Redesigning a Nanobody Against an ArsR/SmtB Family Regulator

The target is a metalloregulator transcription factor of the ArsR/SmtB family, from Allisonella.

Target sequence, numbered sequentially from 1: MDAIVFALLCKALSDSNRVKIVELLVNGEMCGCKLLDNLQITQPTLSHHMKILSECGLVKSRRVWKNIYYSLNCETLTAFQNYVEHLKCGPSCMALAEGDLC

Starting nanobody sequence, also numbered sequentially rather than by an antibody scheme: EVQLQASGGGLVQAGGSLRLSCAASGSSFYILSMAWYRQSPGKERELVAKSFGKSTKYADSVKGRFTISNDAAKNTVDLQMNSLKPEDTAVYYCNARALRVREDTLRLLEVWGQGTQVTVSS

Predicted complex (target, then binder):
């Protein structure tokens, strides 16, 4: 993953409702109606957020009759987590943080 | 455009080995996952092995016999197939899921390679 892809995923997560949607989906798939019950937003606003999250690949959807079910995309999340894992203090910076400013 | 090129199929006797290779090419993309699927006549296409991040997944029927490996620098995935059985006879397809960067947007893509025949004789 390069910095451009990472920045665009960060932009998709730069809204507190979209962060909360991701958090709600951590434990499994949810329908749109259940997501609305946990959010203080309208149906059109939810649809807007889900479009953003789905297009960047953070969220997946499937239709069952009239209902849409959403889940996290583990492939995209794993890539994001791996990039963040490398944004950590190296040995040099850790040594400074113990006795010096980092 | 992302394109997948698969190679390495062929005819082998039962108990033998084959190695399949798949390379992704194109511009402005990041590979999320690469996988191998197979399809026998009259059956649905099934997942054989998948690689994403540090994780791998295998079909139960191939565990312990097949090994998937990737090279992120080359955008390649290989499938080492050992202890082959006649039941492994199928067309094998490479699959990739990728993020395409275009302007200031991401788009999730799924791409399939051309099939390669694997035939295991008894």

Every structure and every outcome here is computed, not measured, so experiments could show something different.

1. Q: The baseline is the best design so far, which at this point is the starting nanobody. What happens with Y30D/F52L/T105N, one mutation in each of CDR1, CDR2 and CDR3?
A: The variant is predicted to be deleterious, and the baseline stays. In the baseline, Y30 rests against target M1 and A79, F52 covers target C74, E75 and T78, and T105 only grazes target L8. The variant's modelled pose is too uncertain to read new contacts from. One inference is that D30 puts a charge where an aromatic ring had met nonpolar side chains, but the three mutations cannot be separated.

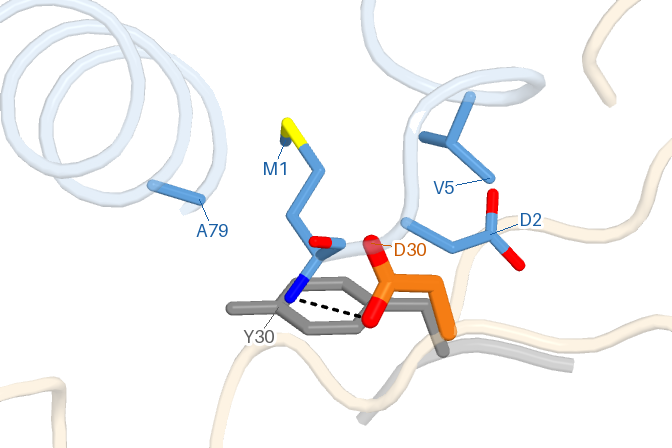
Close-up of Y30D, with the old side chain in gray, the new one in orange and target residues M1, D2, V5 and A79 in blue. Dashes in these pictures mark polar contacts in a single prediction; the text follows the consensus of the predictions, so the two can differ.

2. Q: How does the baseline respond to G53S/L99R, in CDR2 and CDR3?
A: This variant scores below the baseline, which is kept. G53 lies lightly against target T78 and N82, while L99 makes slight contact with target V5, C56 and T76. No reliable pose emerges for the variant, so the fate of these contacts is unknown. Placing a charged R99 beside the nonpolar V5 probably costs something, though G53S may contribute too.

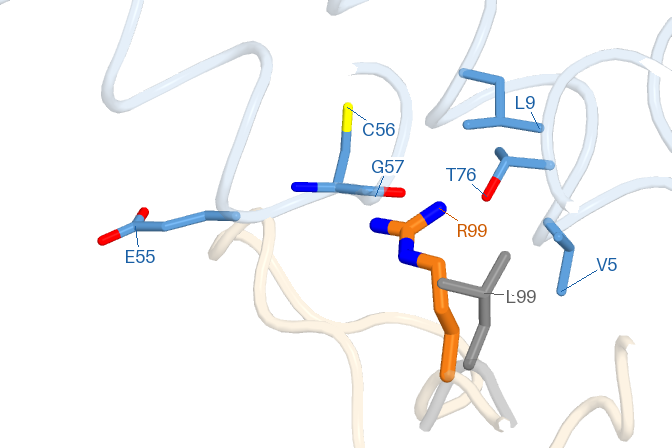
Close-up of L99R, laid onto the earlier design's pose, near target residues V5, C56 and T76.

3. Q: What does L32Y/T105V do, with one mutation in CDR1 and one in CDR3?
A: It is predicted to destabilize the complex, so neither mutation is carried forward. L32 sits against target E75 and T76 in the baseline, and T105 has only a marginal contact with target L8. The variant's placement is not trustworthy enough to compare. Perhaps the larger, more polar tyrosine fits less well at position 32, but the pairing leaves this open.

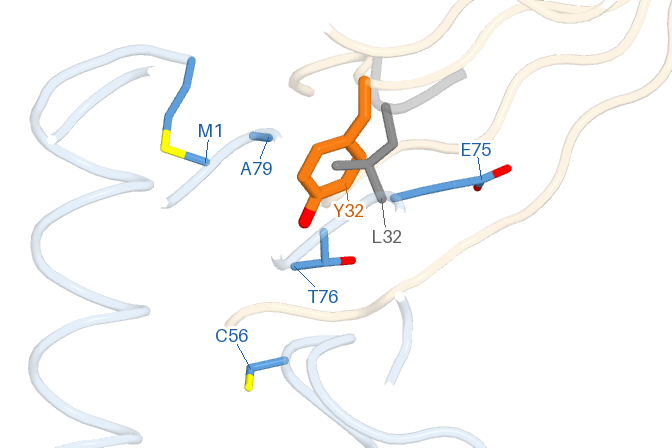
Close-up of L32Y, with target residues E75, T76, M1 and A79 among those drawn.

4. Q: Y30F/L32G changes two CDR1 residues. Does the complex gain or lose?
A: It loses: the variant is predicted to be deleterious, and the baseline is unchanged. Y30 contacts target M1 and A79, and L32 contacts target E75 and T76. Again the model gives no dependable pose for the variant. G32 has no side chain with which to replace leucine's contacts, a likely reason for the loss, while F30 removes only a hydroxyl; the separate effects remain unknown.

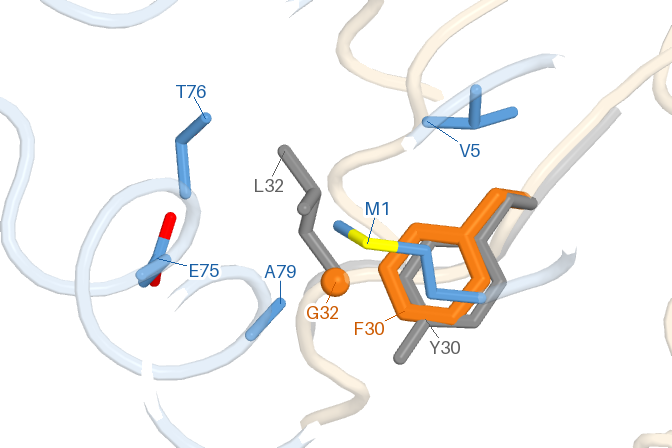
Close-up of Y30F and L32G near target residues M1, A79, E75 and T76.

5. Q: What is the effect of Y30P/L99V, which pairs a CDR1 mutation with one in CDR3?
A: The variant scores below the baseline and is set aside. The tyrosine touches target M1 and A79, and L99 lightly meets target V5, C56 and T76. With no confident placement of the variant, its contacts cannot be described. Both replacements are smaller than the originals, so reduced coverage is a plausible explanation.

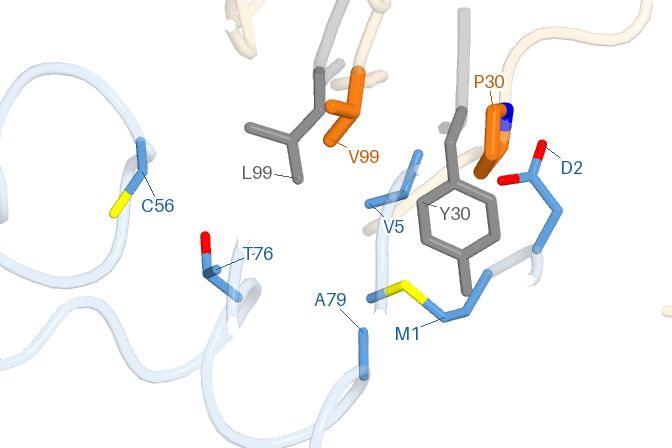
Close-up of Y30P and L99V near target residues M1, V5, T76 and A79.

6. Q: T105H/L108Y alters two CDR3 positions. How does it compare?
A: It is predicted to be beneficial, and both mutations join the baseline. H105 keeps the same faint contact with target L8 that T105 had. Y108 still lies against target G57, as L108 did, and its backbone now hydrogen-bonds with the backbone of target E55. S33 loses its packing against target E75 but keeps its hydrogen bond there. The added backbone bond may help, though the contacts do not show how much each mutation matters.

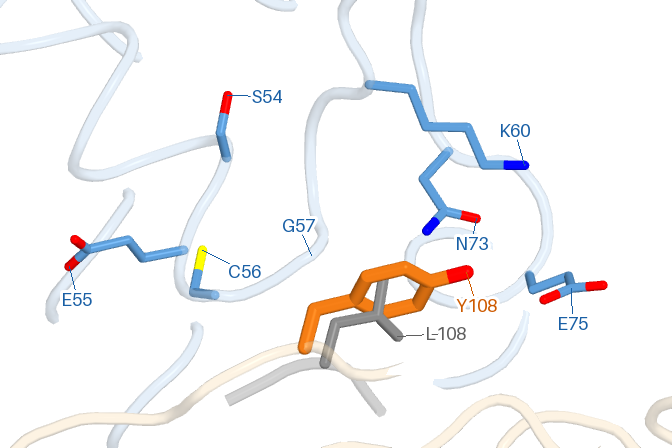
Close-up of L108Y, with target residues E55 and G57 among those drawn.

7. Q: Next comes I31V/G53D, in CDR1 and CDR2. What changes?
A: The variant is predicted to stabilize the complex, and V31 and D53 enter the baseline. Position 31 has no steady target contact before or after. G53 has none in the current baseline either, whereas D53 leans on target T78 and hydrogen-bonds to target N82. A polar side chain finding a polar partner is the likeliest source of the gain, although I31V is not tested separately.

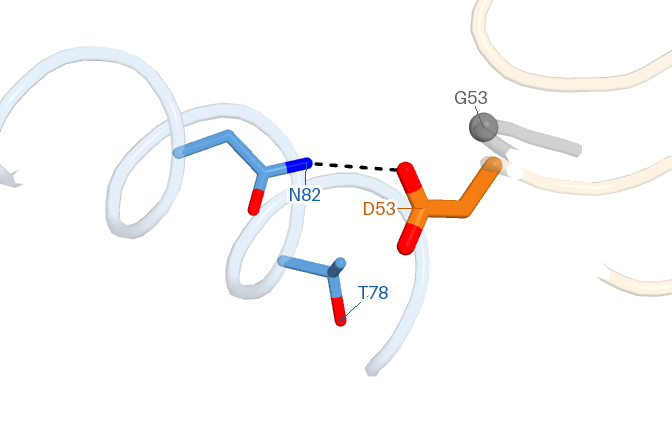
Close-up of G53D beside target residues T78 and N82.

8. Q: What follows from Y30N/R97F, in CDR1 and CDR3?
A: This one scores below the baseline, which stays in place. Y30 gives up target M1 and A79; N30 instead hydrogen-bonds to the backbone of target D2 and touches target V5. R97 had a salt bridge with target E75 but also sat near the like-charged target K60, and F97 merely packs against E75. L99 gains contact with target V5, and Y108 gains contact with target K60 and a hydrogen bond to target N73. These gains do not offset the losses in the prediction, perhaps because phenylalanine offers acidic E75 no polar partner.

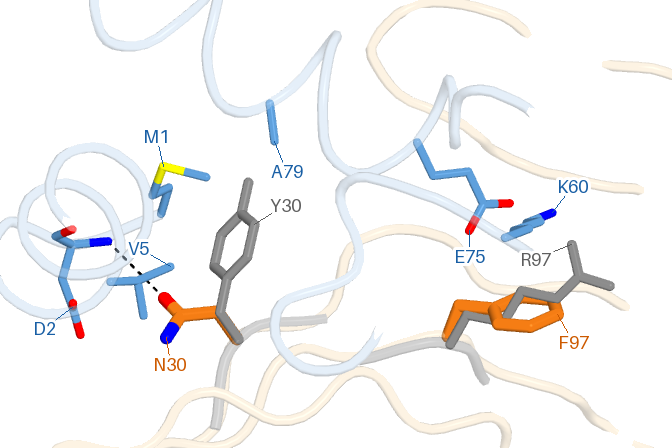
Close-up of Y30N and R97F, with target residues M1, D2, K60 and E75 among those drawn.

9. Q: F52L/L99G trims one side chain in CDR2 and one in CDR3. What is the outcome?
A: It is predicted to be strongly deleterious, and the baseline holds. F52 covers target E75 and T78, while L99 lightly touches target V5, C56, G57 and T76. The variant has no dependable pose. Losing an aromatic ring at 52 and the whole side chain at 99 probably strips away contact area, but their shares cannot be told apart.

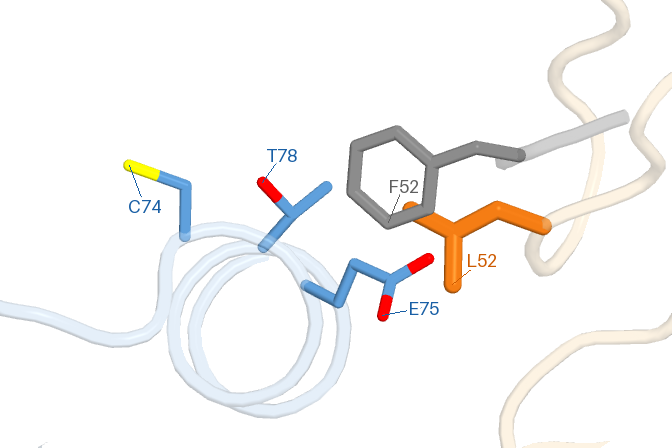
Close-up of F52L near target residues C74, E75 and T78.

10. Q: What does R97N/A98V do at two neighbouring CDR3 positions?
A: The variant scores above the baseline, and both mutations are carried forward. N97 exchanges the salt bridge with target E75 for a hydrogen bond to it, and the like charge near target K60 is gone. Position 98 makes no steady target contact either way. Y108 also gains contact with K60. Relief of that repulsion may explain the improvement, with a possible unseen contribution from V98.

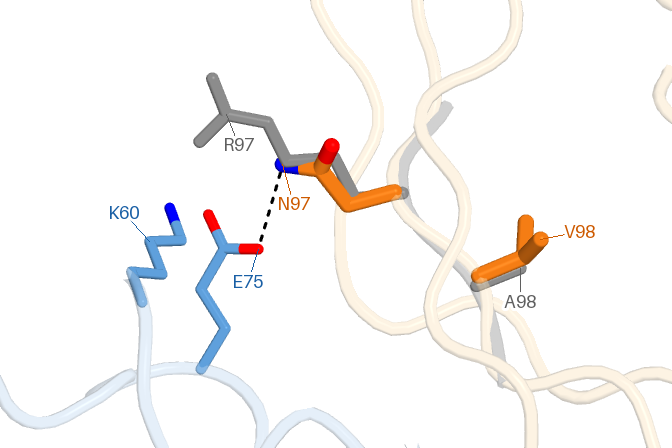
Close-up of R97N and A98V near target residues K60 and E75.

11. Q: How does S33Y/F52S fare, in CDR1 and CDR2?
A: It is predicted to destabilize the complex, so the baseline remains. S33's hydrogen bond to target E75 gives way to packing by Y33. S52 makes only slight contact with E75 and loses target T78. D53 drops its contacts with target T78 and N82, and N97 loses its hydrogen bond to E75. K54 now reaches N82, and the D104 backbone hydrogen-bonds to target K11. The small S52 probably cannot replace the aromatic surface, but S33Y is changed at the same time.

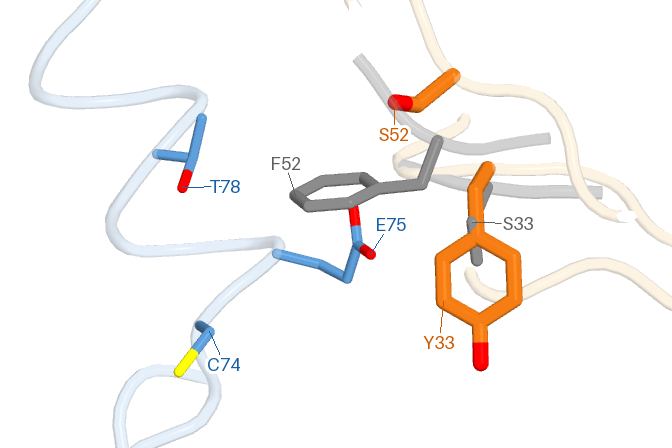
Close-up of F52S and S33Y near target residues C74, E75 and T78.

12. Q: What about F52W/N97E, in CDR2 and CDR3?
A: The variant is predicted to be deleterious and is not adopted. W52 keeps F52's contacts with target E75 and T78. E97 forms a salt bridge with target K60 but sits near the like-charged E75, where N97 had a hydrogen bond. S33 loses its hydrogen bond to E75, and Y108 its contact with K60. K50 gains packing on E75, and the D104 backbone bonds to target K11. Repulsion between E97 and E75 is a reasonable suspect.

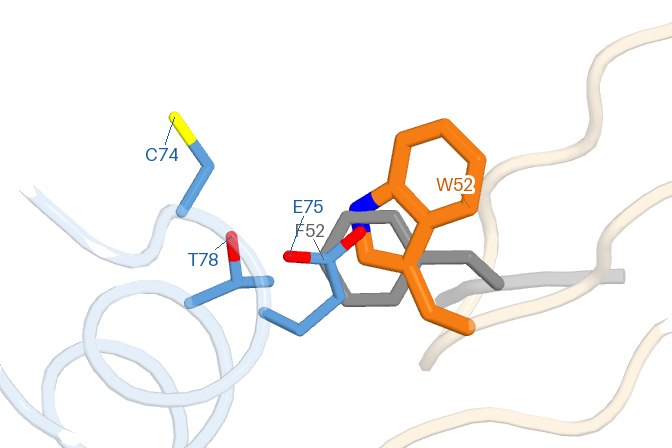
Close-up of F52W near target residues C74, E75 and T78.

13. Q: F52W/K57E/R100A makes two mutations in CDR2 and one in CDR3. Where does it land?
A: It scores above the baseline, and all three mutations are carried forward. W52 covers target E75 and T78 as F52 did, and adds C74. Positions 57 and 100 have no steady target contact before or after, while the D104 backbone gains a hydrogen bond to target K11. The broader aromatic surface at 52 may help, but K57E and R100A could matter in ways the contacts do not reveal.

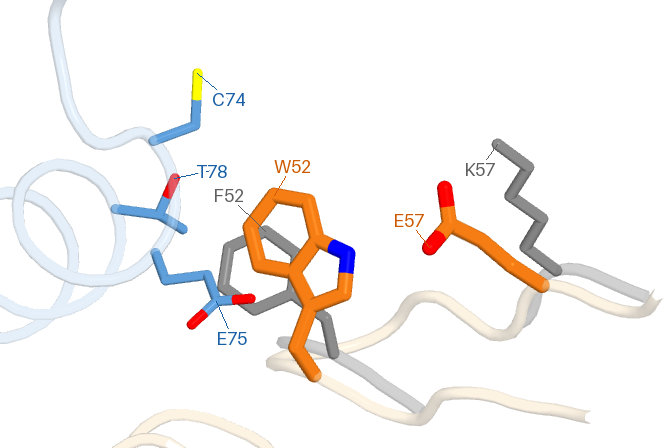
Close-up of F52W and K57E near target residues C74, E75 and T78.

14. Q: What does W52N/H105M/Y108A do, across CDR2 and CDR3?
A: The prediction is strongly deleterious, leaving the baseline as it is. N52 hydrogen-bonds to target E75 but gives up the packing on C74 and T78. M105 still only skims target L8, now with E55. A108 keeps the backbone bond with E55 and loses contact with G57. D53 loses T78 and N82, and N97 loses E75, despite new contacts from Y30 to target V5 and A79 and from K54 to T78. Removing two aromatic rings together is the likely cost.

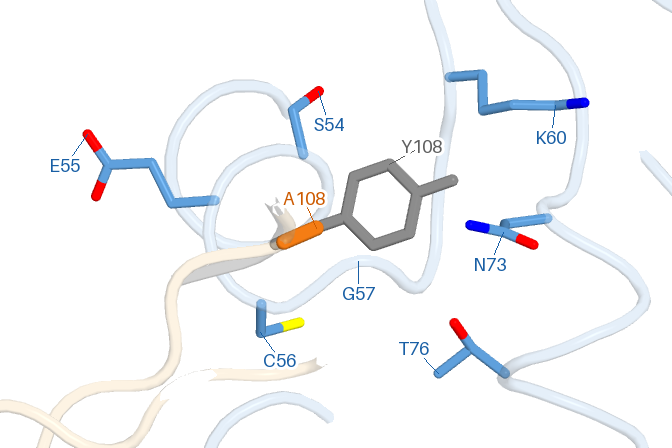
Close-up of Y108A, with target residues E55 and G57 among those drawn.

15. Q: Y30T/L99Y touches CDR1 and CDR3. What does the model predict?
A: It is predicted to destabilize the complex by a wide margin, and the baseline stands. T30 trades contact with target M1 for a hydrogen bond to target D2. Y99 packs against target V5 and bonds to T76, V101 reaches L8, and Y108 bonds to N73. Meanwhile L32 loses T76, and W52 loses C74 and T78. The lost W52 packing may weigh heavily, yet the contacts do not fully explain so large a drop.

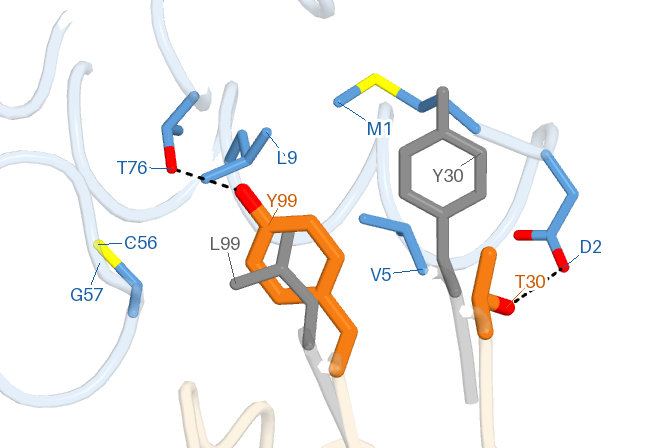
Close-up of L99Y and Y30T, with target residues M1, D2, V5 and T76 among those drawn.

16. Q: What happens with W52F/D53G, two adjacent CDR2 mutations?
A: The variant scores below the baseline and goes no further. F52 keeps target E75 but not C74 or T78, and G53 loses D53's contacts with T78 and N82. Less aromatic surface and a missing polar group fit the result, though the pair does not show which counts more.

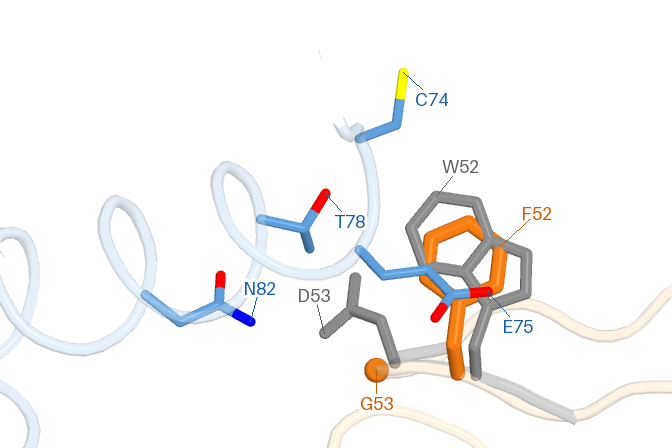
Close-up of W52F and D53G near target residues C74, E75, T78 and N82.

17. Q: Finally, what is the effect of K50R/Y108F, in CDR2 and CDR3?
A: It is predicted to be neutral, so the baseline is retained. R50 only brushes target E75, without K50's salt bridge, while F108 keeps both the backbone bond with target E55 and the contact with G57. The hydroxyl of Y108 therefore seems dispensable, unless one mutation masks the other.

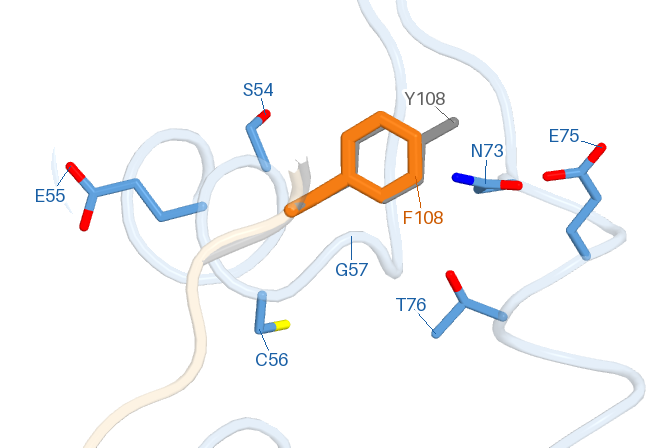
Close-up of Y108F, with target residues E55 and G57 among those drawn.

The best design overall is the baseline set by F52W/K57E/R100A, which also carries I31V, G53D, R97N, A98V, T105H and L108Y. It is predicted to be far better than the starting nanobody.

Final nanobody sequence: EVQLQASGGGLVQAGGSLRLSCAASGSSFYVLSMAWYRQSPGKERELVAKSWDKSTEYADSVKGRFTISNDAAKNTVDLQMNSLKPEDTAVYYCNANVLAVREDHLRYLEVWGQGTQVTVSS

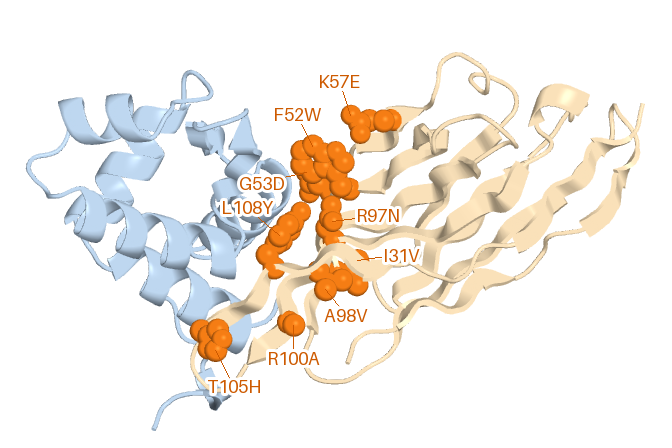
The whole final complex, with the target in pale blue, the binder in pale orange and the side chains that differ from the start as orange spheres.

What this target wants from a binder

The predictions favor a large aromatic side chain at binder position 52, over target C74, E75 and T78. Tryptophan appears in the best design, and leucine, serine and asparagine all occur in losing variants. Next to it, D53 suits target T78 and N82. Around acidic E75, polar or positive partners look useful: S33, K50 and N97 all contact it, although K50R costs nothing visible in its pair. At 97, avoid glutamate, which sits near E75's like charge, and phenylalanine, which offers no polar partner.

Keep Y30, L32 and L99: every replacement tried there belongs to a losing variant, but always alongside another mutation, so the evidence is suggestive. At 108, tyrosine or phenylalanine appears suitable against target G57, while alanine falls within a strongly deleterious variant. L106, set among target V5, L8, L9 and C56, and D104, which contacts K11, are never varied; keeping them is prudent, not proven. Above all, the predictions advise against shrinking position 52 or adding charge beside nonpolar target residues.